User: The target is a DUF6894 domain-containing protein from unclassified Tardiphaga.

Target sequence: MPLFYFHLVAARATVLDEDGIRLADREKALAYARDLMDELARSVKTTGSVIVVENDDDGEMFEVPPLGPSH

Starting antibody Fv, with heavy (HC) and light (LC) chains each numbered sequentially: VH: EVQLVESGGGLVQPGGSLRLSCEASEITIGNSLMNWVRQAPGKGLEWVSIILSPTLINYADSVKGRFTISRDNSKNTMYLQMNSLRAEDTAVYYCARVDMRNGKTFWGQGTLVTVSS VL: QSVLTQPPSVSAAPGQKVTISCSGSSSNSGGLRISWYQQLPGTAPKLLIYDNNKRPSGIPDRFSGSKSGTSATLGITGLQTGDEADYYCGTGDFNNLRLVFGGGTKLTVL

Folding the sequences together gives this model.
Amino acid sequence: MPLFYFHLVAARATVLDEDGIRLADREKALAYARDLMDELARSVKTTGSVIVVENDDDGEMFEVPPLGPSH
Amino acid sequence: EVQLVESGGGLVQPGGSLRLSCEASEITIGNSLMNWVRQAPGKGLEWVSIILSPTLINYADSVKGRFTISRDNSKNTMYLQMNSLRAEDTAVYYCARVDMRNGKTFWGQGTLVTVSS
Amino acid sequence: QSVLTQPPSVSAAPGQKVTISCSGSSSNSGGLRISWYQQLPGTAPKLLIYDNNKRPSGIPDRFSGSKSGTSATLGITGLQTGDEADYYCGTGDFNNLRLVFGGGTKLTVL
């Protein structure tokens, strides 16, 4: 089961995910990232931030932008 | 196997411009943390620029306002547009992919830029 | 401002062991993930160690990495004349969206 990291990235601040989470595939990782962004969107700290999902197996990364109010 | 191939180096006068290219194989540049790193003759490695996405880009202070990093995902190619070149920009320029969490790195072979009258 | 400090040079005889240090100066140096690169004369840098102590495929186990607190160490045992090169440590400073390299260490094999 692949290990995925969920980094919070902004222009002048990045919080690296040090531990990661084992999830079945990319779709599960993207769903997890969207849920995480929904939680962060209820905070003023999500302005201008994205989640970068990194797959430990191959270093591939996918950007997940903040969700808009319209979902 | 992963390969990064730089091109576009050459001799240019001060104040001139060059565009460097980095073509990738076995990886997708659009899903990679890509960097330009340079090395002046007899000197150490100097980070120049990084691109994660079109909106997540940064530059070394020494090149801000003069250099522009970009990529064309359809060609799997990263670029460095270098304007207002100075003698101090003379270096071998490397492209590098660096994994964010663990630092695993793939280097190109480099392309030489010489800025001289 | 993150800085990685390396000795400018080290030397040892063939068959000996050498270590090269890399000391961080930022407040989060203890959490850094250090990579080590070998640069043979006239060539591109080559990854020797990543994630503090991991070897990529094809790097012999006489190259090792370790980290303790704010300091990282590259160890090379069974020195060969072909190991004569420049060695760099490096890390991602992603709070500032950049990479940081040490100044490099020239290894001479006498």

All structures and binding changes here are computed predictions, not lab measurements.

What does HC L56R do in the first trial?

Expert: Predicted affinity increases greatly, and this becomes the current lead. The leucine, in CDR-H2, rests against target V9 and A10. Arginine keeps the V9 contact, reaches target V50, hydrogen-bonds to the backbone of target G48 and forms a salt bridge with target E63. It probably suits this spot because its long stem can lie on the valines while its charged tip finds polar partners. Elsewhere, HC R101 gains contact with target E18, HC K64 no longer sits near the like-charged target R12, and HC R97 loses a hydrogen bond to target G59.

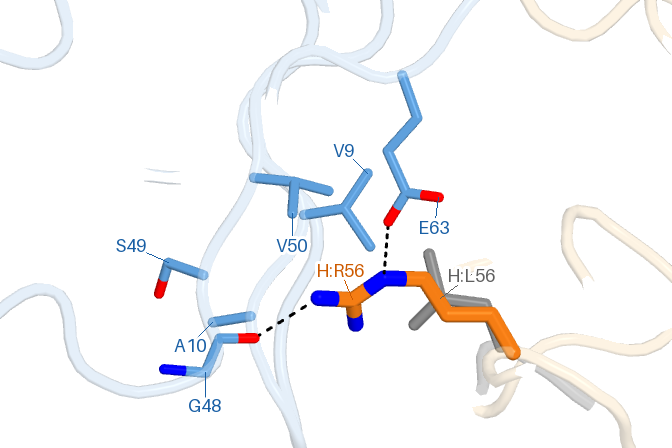
HC L56R, with the old side chain in gray, the new one in orange, and target residues including V9, G48, V50 and E63 in blue. Here and below, any dashes link polar atoms that lie close in one sampled model; the text follows the consensus of the predictions, so the two can differ.

User: What about HC S53Y/R101S?

Expert: The pair is predicted to bind far more weakly. In the current lead, HC S53 in CDR-H2 hydrogen-bonds to target E63, while HC R101 in CDR-H3 lies against target Y5 and E18 and hydrogen-bonds to the E18 backbone. The variant cannot be placed reliably, so its contacts are unknown. Tyrosine may crowd a small site, or serine may be too short to replace arginine.

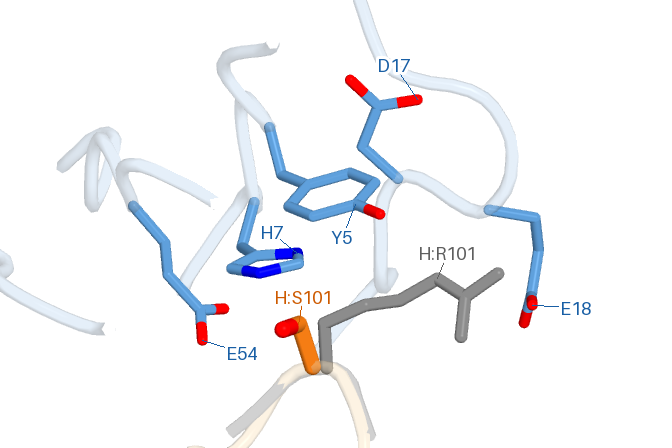
HC R101S, laid onto the earlier design's pose near target Y5, E18 and E54.

User: And HC R101F alone?

Expert: It ranks far lower than the current lead. No dependable binding mode emerges. Phenylalanine could in principle sit against target Y5, but it cannot donate arginine's hydrogen bond or complement the acidic target E18 and E54. Bulk alone seems insufficient here.

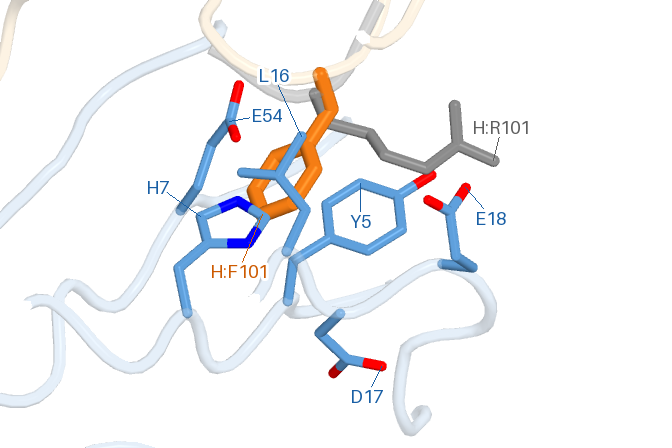
HC R101F, overlaid on the earlier pose beside target Y5, L16, E18 and E54.

User: How does HC S32G/LC G31I fare?

Expert: These swaps are expected to hurt badly. Beforehand, HC S32 in CDR-H1 only grazes target M61, as LC G31 in CDR-L1 does target E18, and afterward the arrangement is uncertain. Such light contacts don't explain the drop. Adding or removing glycine changes backbone flexibility, so either loop may change shape.

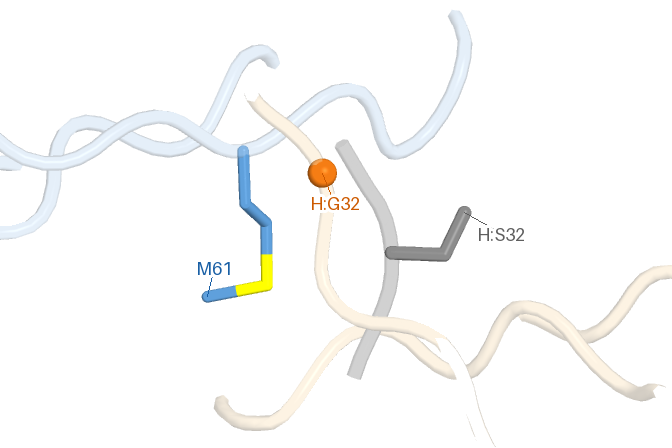
HC S32G beside target M61.

User: What happens with HC M100R/LC F94W?

Expert: Predicted affinity decreases sharply. HC M100 in CDR-H3 nestles among target H7, L16 and M61, and LC F94 in CDR-L3 lies on target T14 and L16. The variant has no trustworthy pose. Putting a charge into methionine's largely nonpolar site could be costly, but this trial cannot separate the two swaps.

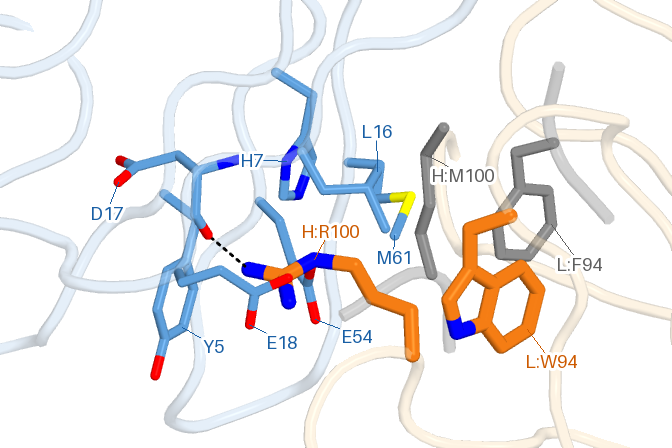
HC M100R/LC F94W, with target residues including H7, L16, E54 and M61.

User: And HC L52R/LC N95R?

Expert: This combination is predicted to weaken binding greatly. HC L52 in CDR-H2 touches target M61, and LC N95 in CDR-L3 hydrogen-bonds to the backbone of target T14. Where the arginines would settle is unclear. Either might be too long for its site, and the HC one also replaces a hydrophobic contact with a charge.

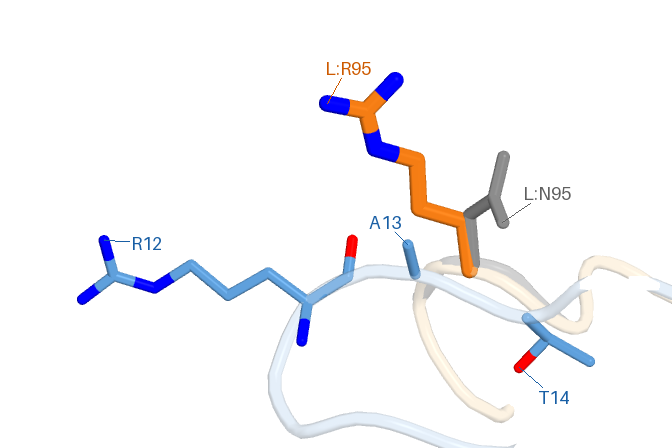
LC N95R, superimposed on the earlier pose near target R12, A13 and T14.

User: What does HC S53A do?

Expert: It is predicted to bind much more weakly. Alanine still touches target E63 but cannot make serine's hydrogen bond. HC R56 also loses its salt bridge to E63 and its contact with target V50, and HC R101 no longer rests on target E18, although HC R97 regains contacts with target G59. A nonpolar methyl beside E63 may unsettle the surrounding network, so the cost need not come from the missing hydroxyl itself.

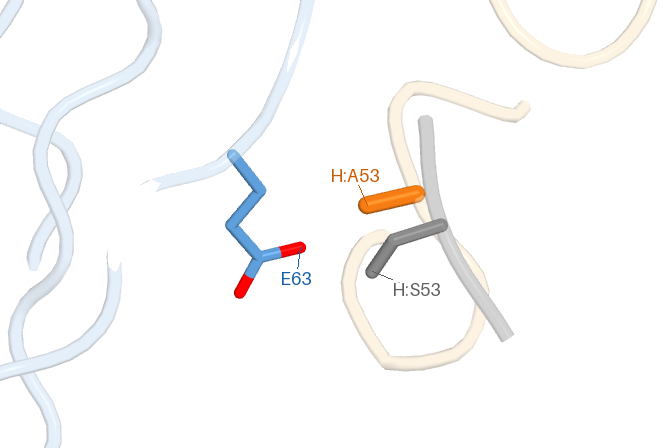
HC S53A next to target E63.

User: How about HC S32Q/LC G31N?

Expert: The variant ranks far lower. The original residues merely brush target M61 and E18, and their replacements yield no reliable complex, so contacts offer little explanation. With two different pairs faring poorly, at least one of these positions may support loop shape.

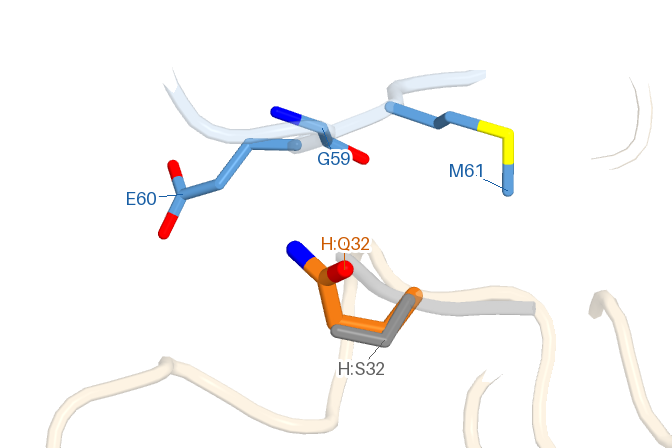
HC S32Q, laid onto the earlier pose by target G59, E60 and M61.

User: What comes of HC N31F/LC F94L?

Expert: A large decrease in affinity is predicted. HC N31 in CDR-H1 leans on target E60 and pairs backbone to backbone with target M61, while LC F94 covers target T14 and L16. The new geometry is unresolved. A ring beside acidic E60 might disturb that pairing, or leucine might cover its patch less well.

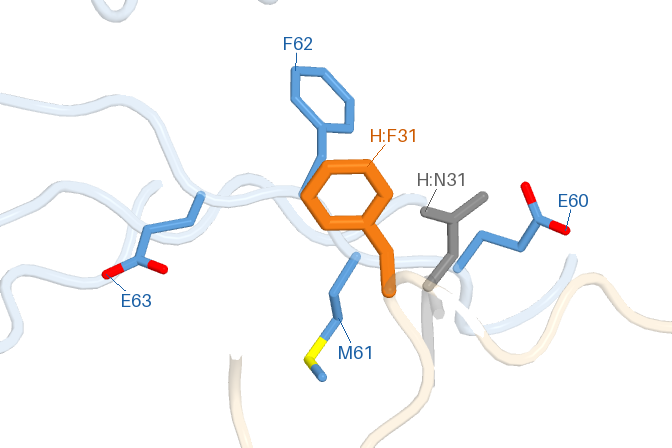
HC N31F, overlaid on the earlier pose along target E60, M61, F62 and E63.

User: And HC D99H/LC F94W?

Expert: This design is predicted to bind more tightly, and both swaps join HC L56R in the current lead. HC D99 in CDR-H3 sits close to the like-charged target E54. Histidine removes that likely repulsion, contacts target D58 and G59, and hydrogen-bonds to the D58 backbone. LC W94 keeps phenylalanine's contacts with target T14 and L16, including the backbone hydrogen bond to T14. Neither swap can be credited alone, but tryptophan's presence here suggests that HC M100R is the trouble in their earlier pairing.

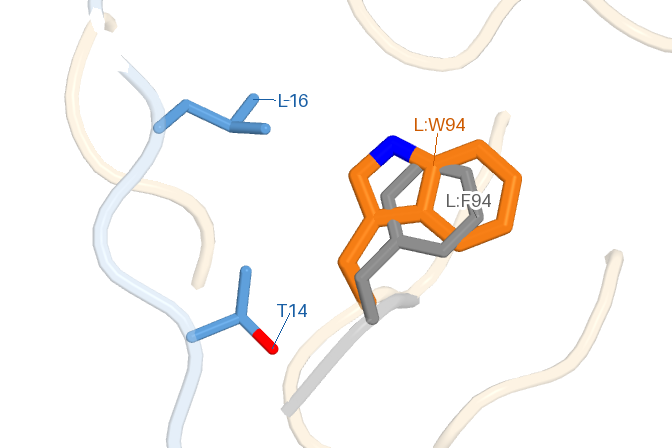
LC F94W with target T14 and L16.

User: What is the effect of HC N102R/LC R33Y?

Expert: The pair is predicted to strengthen binding, and both swaps carry into the current lead. HC N102 in CDR-H3 hardly reaches target D56, whereas arginine lies against it, forms a salt bridge with it and hydrogen-bonds to target Y5. In CDR-L1, LC R33 gives up its salt bridge to target E18, and tyrosine makes no lasting contact. The HC gain plausibly outweighs that loss, though neither swap is tested separately.

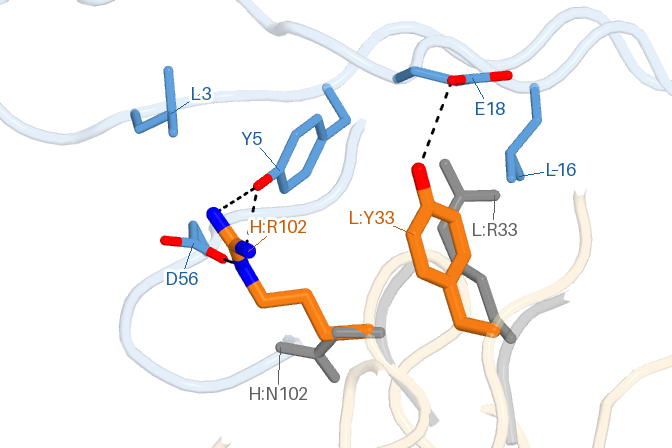
HC N102R/LC R33Y, with target residues including Y5, E18 and D56.

User: How does HC L33I compare?

Expert: Predicted affinity is about the same, so the current lead stays. Both isomers touch target M61 from CDR-H1, suggesting that either hydrophobic shape serves.

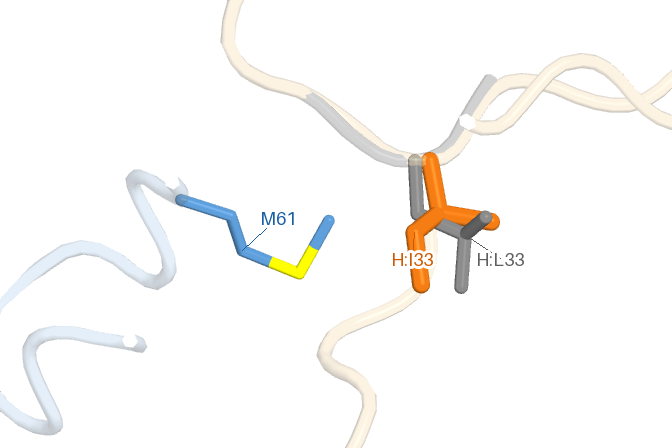
HC L33I beside target M61.

User: What about HC S53G?

Expert: It ranks about level with the current lead, which keeps serine. Glycine loses the hydrogen bond and only skims target E63, so that bond appears dispensable here. Alanine's penalty may instead reflect its methyl group or the earlier design it is made in; the contacts don't settle which.

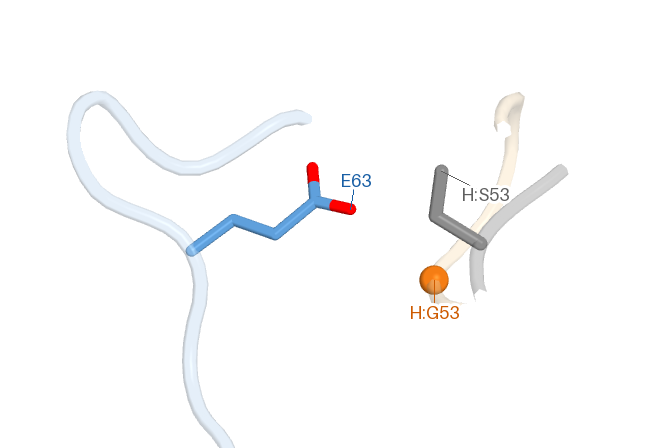
HC S53G next to target E63.

User: And LC N95Q?

Expert: It is expected neither to help nor to hurt, and is not kept. Asparagine rests on target A13 and hydrogen-bonds to the backbone of target T14, while the longer glutamine only brushes target R12, A13 and T14. Asparagine's contacts therefore seem to contribute little.

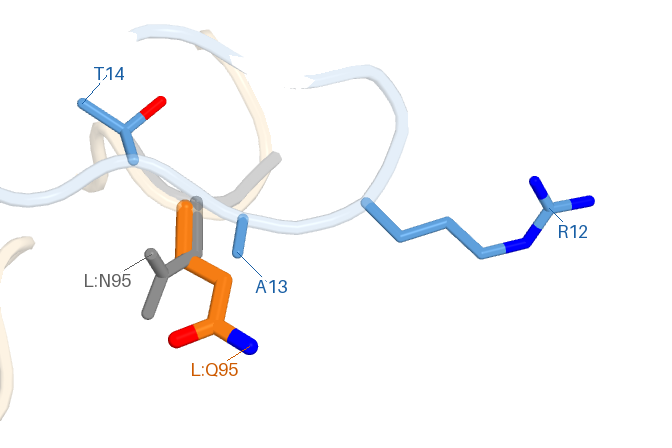
LC N95Q near target R12, A13 and T14.

User: What does LC Y33N do?

Expert: Predicted binding is essentially unchanged, and tyrosine stays. Neither residue holds a consistent target contact, which fits a tolerant position.

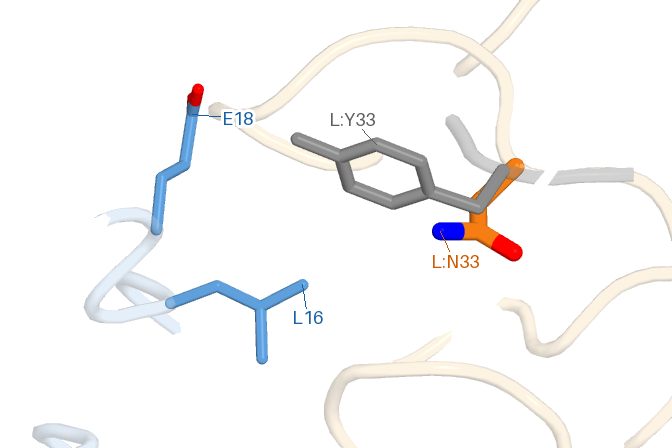
LC Y33N with target L16 and E18.

User: Which design comes out best overall?

Expert: The one with HC L56R/D99H/N102R and LC R33Y/F94W. It ranks far higher than the start and has a confidently predicted interface.

Its sequence: VH: EVQLVESGGGLVQPGGSLRLSCEASEITIGNSLMNWVRQAPGKGLEWVSIILSPTRINYADSVKGRFTISRDNSKNTMYLQMNSLRAEDTAVYYCARVHMRRGKTFWGQGTLVTVSS VL: QSVLTQPPSVSAAPGQKVTISCSGSSSNSGGLYISWYQQLPGTAPKLLIYDNNKRPSGIPDRFSGSKSGTSATLGITGLQTGDEADYYCGTGDWNNLRLVFGGGTKLTVL

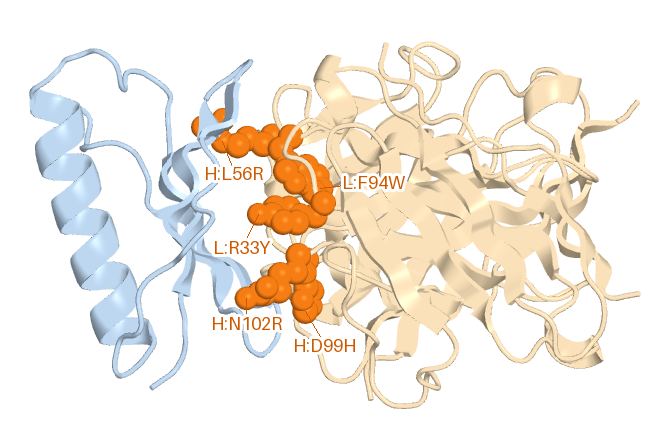
The whole final complex, with the target in pale blue, the binder in pale orange and side chains that differ from the start as orange spheres.

User: What does this target want from a binder?

Expert: The predictions favor long, basic side chains reaching its acidic residues: arginine at HC 56 for target E63 and the nearby valines, at HC 101 for target Y5 and E18, and at HC 102 for target D56. Single swaps support the first two. HC R102 has only paired evidence, as do histidine in place of an acid at HC 99 and tryptophan at LC 94 over target T14 and L16.

The favored designs also keep hydrophobic residues at HC 33, 52 and 100 around target M61, along with the backbone pairing of HC N31. LC 33 and 95 allow some variation, and HC 53 accepts serine or glycine. The predictions argue against alanine at HC 53 and phenylalanine at HC 101. Less certainly, they discourage arginine at HC 52 or 100, large rings at HC 31 or 53, and changing HC S32 and LC G31 together.